# A helical minibinder on a fungal thioredoxin-like protein

The starting design was a 63-residue minibinder that laid two helices against its target, a thioredoxin-like protein from Agaricomycetes.

Target sequence: MFSAFNRTIPQLSIFHNTQSSSSKEALRLLQNALTVAQQNKAPLKFNLEVINDQPPTSDQLRTIQSYIKPSSPASPSPSIFISSHPTSDVQPNTIDDVVKLAKSNPNALKWPIVVDWDAGKAVVGNLQGVKSMLEEMRKEQTE

Starting binder sequence: SRAFRRFDRIYYRLLRFRFRIRRYLRENPGNGGNPFLERLYEILQRIMRPFHRIYQALRAADQ

This is the structural model for those sequences.
Amino acid sequence: MFSAFNRTIPQLSIFHNTQSSSSKEALRLLQNALTVAQQNKAPLKFNLEVINDQPPTSDQLRTIQSYIKPSSPASPSPSIFISSHPTSDVQPNTIDDVVKLAKSNPNALKWPIVVDWDAGKAVVGNLQGVKSMLEEMRKEQTE
Amino acid sequence: SRAFRRFDRIYYRLLRFRFRIRRYLRENPGNGGNPFLERLYEILQRIMRPFHRIYQALRAADQ
């Protein structure tokens, strides 16, 4: 295994919607993982940046997009960031369209967006995906 | 703020480049690795870490 993957503390960010219950739960899971002594397991080691009610920048979204389906030759559609909620009727063609939509209607985004910038992993509006990300990190840190 | 947008663009382009290296190394471990790419990845991690802190400070100031 390439040892440099294990030598740094991962830098994680959560793009948190303070009005979203799934976003609150994801934040809770991430914070508990840092203080898991209550569960008889060593806490995970990572730095967590909490970004409240601010969407990612266009360059952050392009980076997150590149993390999703990394083995695919085609980049996933910018619509992966857009909620399928009934009040969202715009289908973006570009990442810049996503940013414009998020500024005018923050609830059009899928929240939360959780990113591990070092491992190149991202989860967009998927609480089970956040749980999986934490389990993968635990396996890597307990080896 | 124009400085923030320029920094944001450069930093995240470097991050995407670093990720492509990491992905390649992860997908190609069984042939003894690639020592040049491993070294490049280590150097990038080292030099980019202080800029991450600078980015966070610029983002907070821009808000």

On the binder's first helix, Tyr12 sat among target Asp59, Gln60, Thr63 and Trp117, while Phe19 rested against target Tyr67 and Gly120. The second helix reached target Phe2, Ala4 and Phe5. Every structure and effect described here came from computation, with nothing measured. Each variant carried mutations in the working design, the best binder up to that point.

## Along the two helices

The prediction for Asp8→Asn was reduced affinity. Aspartate had hydrogen-bonded to target Thr57, close to the like charge of target Asp59. A neutral amide might have eased that repulsion, yet this binder could not be placed reliably on the target.

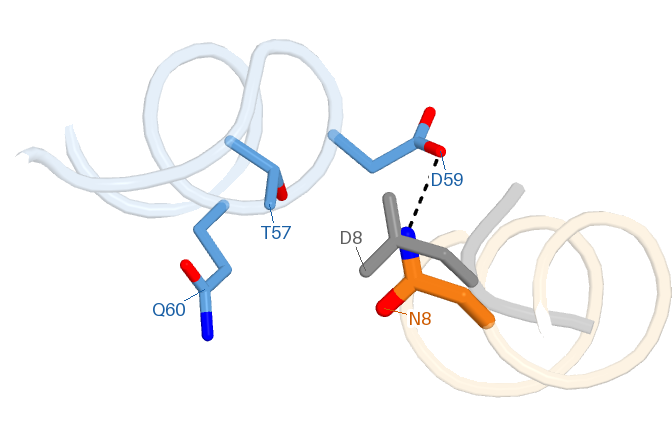
Asp8→Asn, with the old side chain gray, the new one orange, and target Thr57, Asp59 and Gln60 blue. Each close-up shows one of several predicted models, with close polar atoms joined by dashes; the text counts only contacts that most of the models share.

Against the working design, Phe19→Tyr + Arg49→Pro likely tied on binding. Tyrosine kept the contacts with target Tyr67 and Gly120 and added Ala119. Arg49 had only grazed the target, and proline made no lasting contact. Binder Arg22 and His52 lost target Ala119 and Gln11, respectively, so gains and losses may have cancelled. Neither mutation was kept.

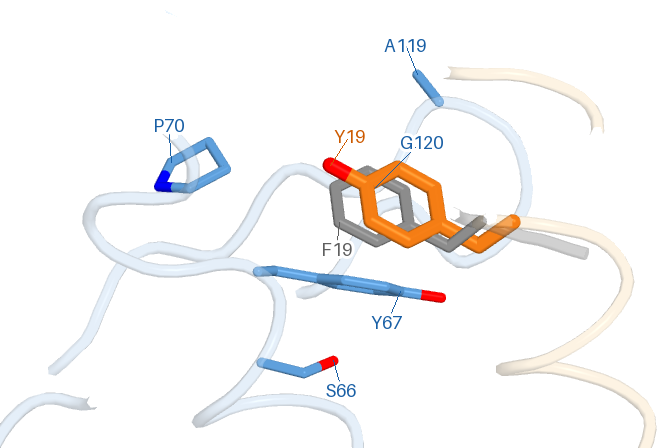
Phe19→Tyr beside target Tyr67, Ala119 and Gly120.

The Glu38→Gln mutant was expected to bind less avidly. On the second helix, glutamate had leaned against target Phe2, and with glutamine the binder's placement became uncertain. The two are similar in shape, so that contact alone did not explain the loss.

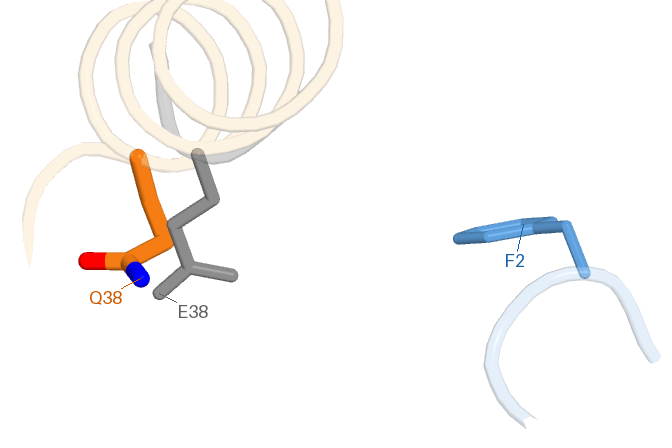
Glu38→Gln next to target Phe2.

Asp8→Glu made predicted binding stronger. Glutamate kept the hydrogen bond and packing with target Thr57 and remained near target Asp59. Taken with the asparagine result, this suggested that an acid suited the site, perhaps more comfortably with a longer reach. This variant became the working design.

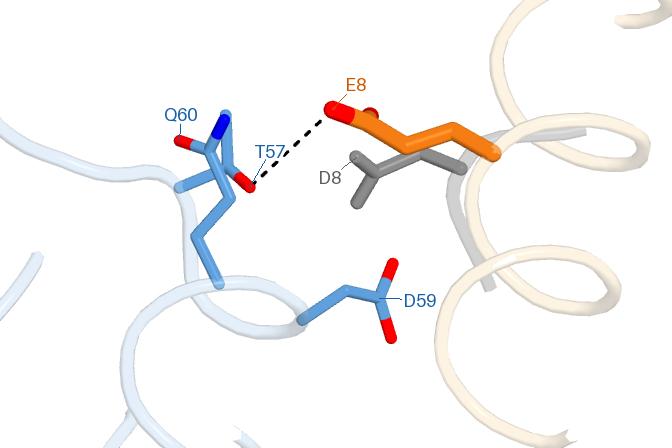
Asp8→Glu near target Thr57, Asp59 and Gln60.

## The middle of the first helix

For Phe19→Met, the forecast was sharply reduced affinity. The ring had lain against target Tyr67, Pro70 and Gly120, whereas methionine gave no dependable arrangement of the complex. Being hydrophobic was apparently not enough here.

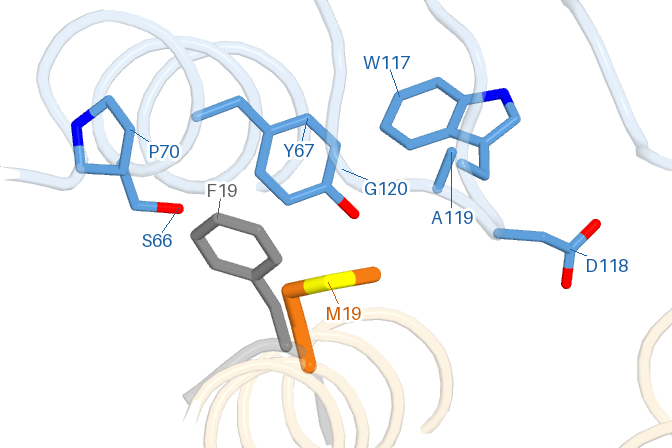
Phe19→Met among target residues including Tyr67, Pro70 and Gly120.

Against the working design, Arg18→Leu likely lost heavily on binding. Arginine had formed a salt bridge with target Asp118. Leucine had no charge to offer that acid, but the binder's position was too uncertain to establish the cause.

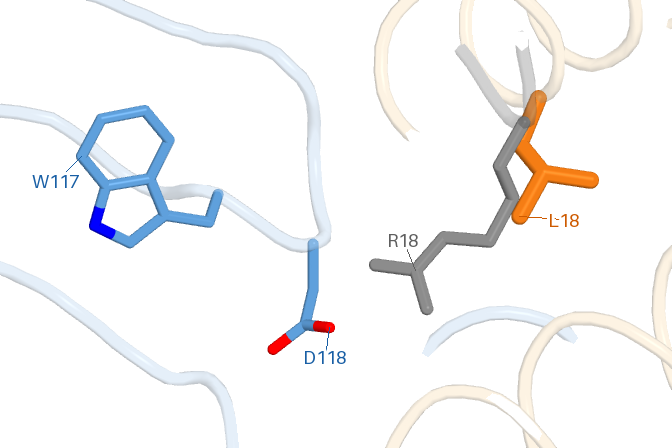
Arg18→Leu beside target Trp117 and Asp118.

The Arg18→Gln mutant was expected to bind far less avidly. Glutamine only brushed target Asp118, and the salt bridge was gone. Binder Tyr41 also lost target Phe2 and Ala4, and binder Glu42 lost Ala4, suggesting that the change had unsettled the second helix too.

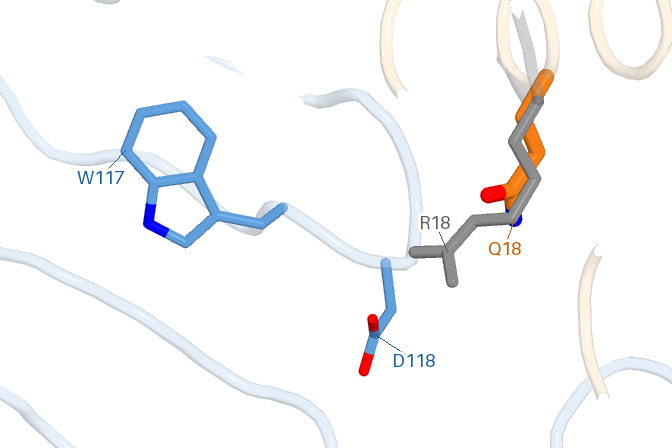
Arg18→Gln beside target Trp117 and Asp118.

Leu15→Phe made modelled binding much weaker. Leucine had lightly touched target Thr63, Tyr67 and Trp117, and phenylalanine left the binder without a convincing fit. Despite those light contacts, there may have been no room for a rigid ring.

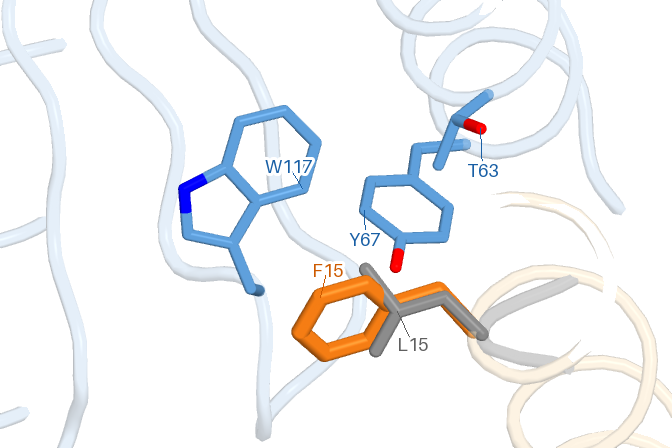
Leu15→Phe facing target Thr63, Tyr67 and Trp117.

## Near target Phe2 and Tyr67

Glu42→Asp was predicted to be affinity-neutral. Glutamate had rested on target Phe2 and Ala4, while the shorter aspartate held no consistent contact. Binder Tyr55 gained a hydrogen bond to target Gln60, possibly compensating. The working design kept its glutamate.

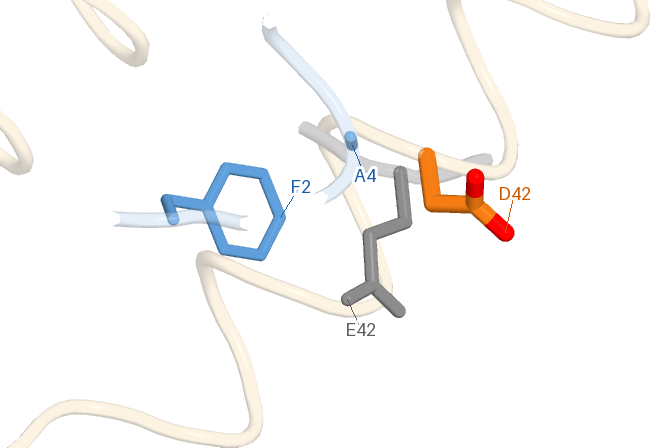
Glu42→Asp near target Phe2 and Ala4.

Against the working design, Phe19→Val likely won on binding. Valine retained target Tyr67 and Gly120 but gave up Pro70, and binder Arg16 lost target Arg62. Meanwhile, binder Arg9 and Arg26 gained salt bridges to target Asp59 and Glu140, respectively, and binder Arg23 hydrogen-bonded to the backbone of target Gly120. A side chain more compact than methionine or either ring may have let the helix settle differently. Valine was carried forward.

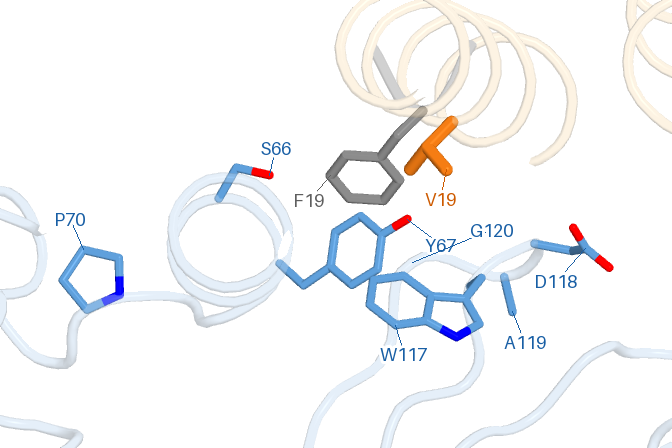
Phe19→Val among target residues including Tyr67, Pro70 and Gly120.

## Around target Thr63

The prediction for Tyr12→Arg + Tyr41→Arg was a steep fall in affinity. Tyr12 had nestled against target Asp59, Gln60, Thr63 and Trp117, hydrogen-bonding to Gln60, while Tyr41 had touched target Phe5. With the arginines, no reliable placement emerged. Lost aromatic packing was a plausible cause, though neither mutation was tested alone.

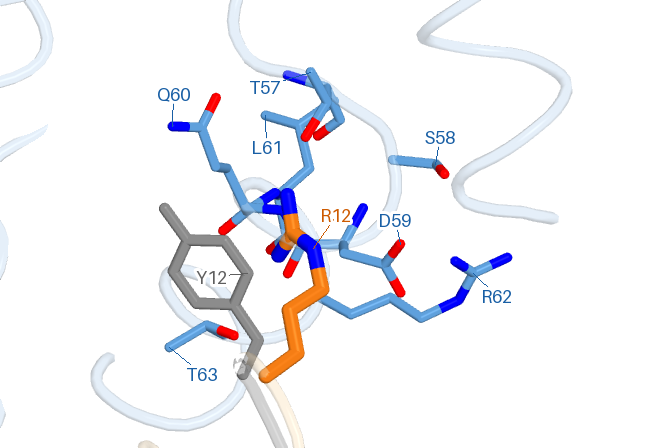
Tyr12→Arg, with the variant laid onto the earlier design's pose, near target Asp59, Gln60 and Thr63.

The Arg16→Glu + Arg22→Met mutant was expected to bind far less avidly. Glutamate preserved the hydrogen bond and packing with target Thr63, while methionine kept target Ala119 but lost Phe5. Removing positive charges and adding an acid near target Asp59 may have hurt, but the mutations' shares could not be separated.

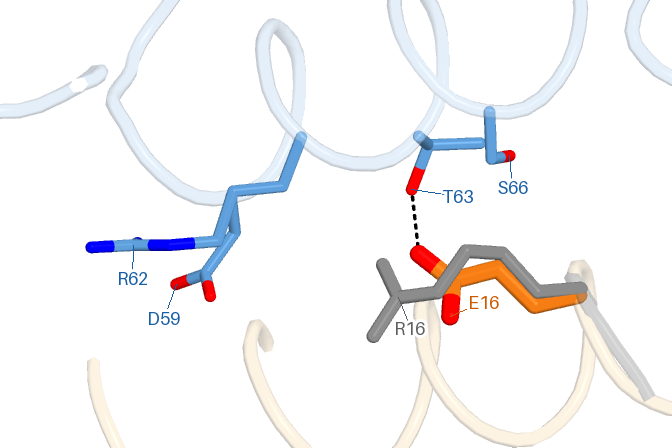
Arg16→Glu near target Asp59, Arg62, Thr63 and Ser66.

Arg16→Asn made computed binding weaker. Asparagine hydrogen-bonded to target Tyr67 in place of Thr63. Binder Arg9 lost its packing against target Asp59, although binder Gln45 gained target Thr8. Both variants at position 16 were consistent with a preference for arginine's length and charge.

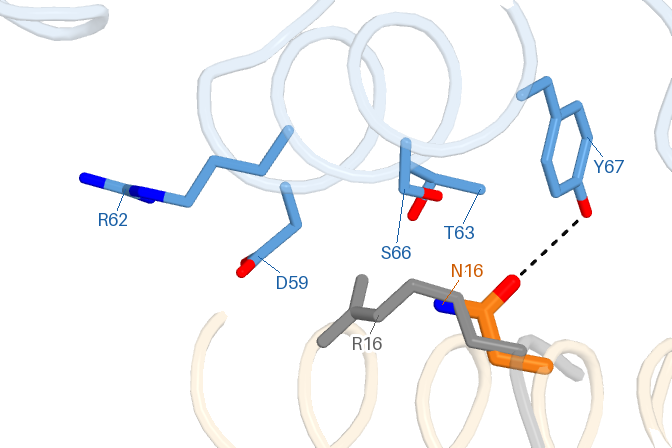
Arg16→Asn near target Asp59, Thr63 and Tyr67.

## The flanks of the interface

Arg18→Ile + Arg59→Lys was predicted to enhance affinity. Isoleucine gave up the salt bridge to target Asp118 and made no persistent contact, while lysine preserved the bridge to target Glu49. Binder Val19 now touched Asp118, and binder Gln45 lost a hydrogen bond to target Thr8.

The Asp118 bridge was thus dispensable in this setting, despite the leucine and glutamine results. Valine at 19 may have changed what its neighbour needed, but the contacts did not explain the gain, and neither mutation could take sole credit. Both entered the working design.

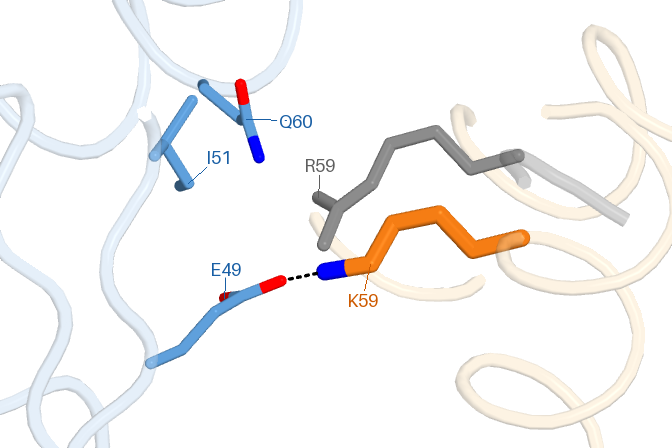
Arg59→Lys beside target Glu49, Ile51 and Gln60.

Against the working design, Gln45→Tyr likely lost on binding. Glutamine had only skimmed target Ala4 and Thr8, whereas tyrosine pressed against Thr8. That fuller contact left the loss unexplained, and glutamine stayed.

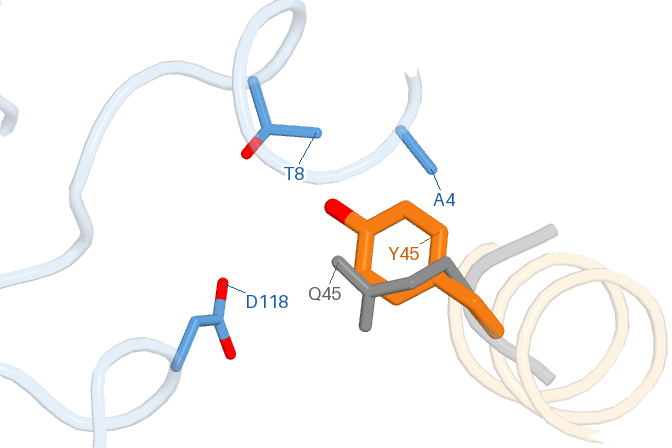
Gln45→Tyr near target Ala4, Thr8 and Asp118.

The Arg26→Glu mutant was expected to bind about as avidly as the working design. Reversing the charge traded a salt bridge with target Glu140 for packing against target Phe5. Perhaps the bridge contributed little, or the new contact offset its loss. The mutation was not adopted.

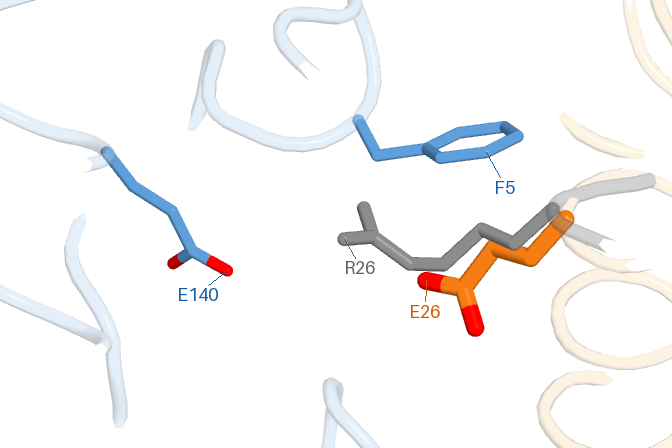
Arg26→Glu near target Phe5 and Glu140.

## The whole interface

The best design overall carried Asp8→Glu + Arg18→Ile + Phe19→Val + Arg59→Lys. It had a confidently modelled interface and was predicted to bind far better than the starting design.

Final binder sequence: SRAFRRFERIYYRLLRFIVRIRRYLRENPGNGGNPFLERLYEILQRIMRPFHRIYQALKAADQ

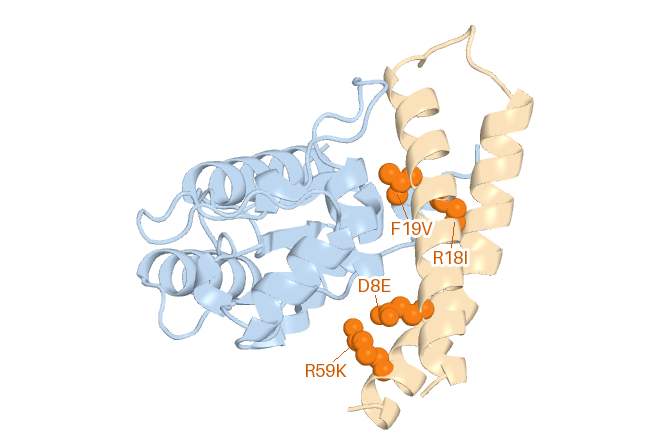
The final complex, with the target pale blue, the binder pale orange, and side chains that differ from the start as orange spheres.

The predictions favored a binder whose first helix carried most of the interface. They preferred glutamate at 8 against target Thr57, leucine over a bulky ring at 15 beside target Trp117, arginine at 16 on target Thr63, and compact valine at 19 against target Tyr67 and Gly120. Binder Tyr12, Tyr41 and Arg22 also seemed worth keeping, though each was changed only in a double mutant. Isoleucine at 18 was favored together with lysine at 59, whose positive charge met target Glu49.

The predictions argued against replacing the binder's acids at 8 and 38 with amides, against methionine at 19 or tyrosine at 45, and against leucine or glutamine at 18, at least alongside Phe19. Binder positions 26, 42 and 49 appeared more tolerant. Overall, this target seemed to reward a well-fitted side chain more than a larger one.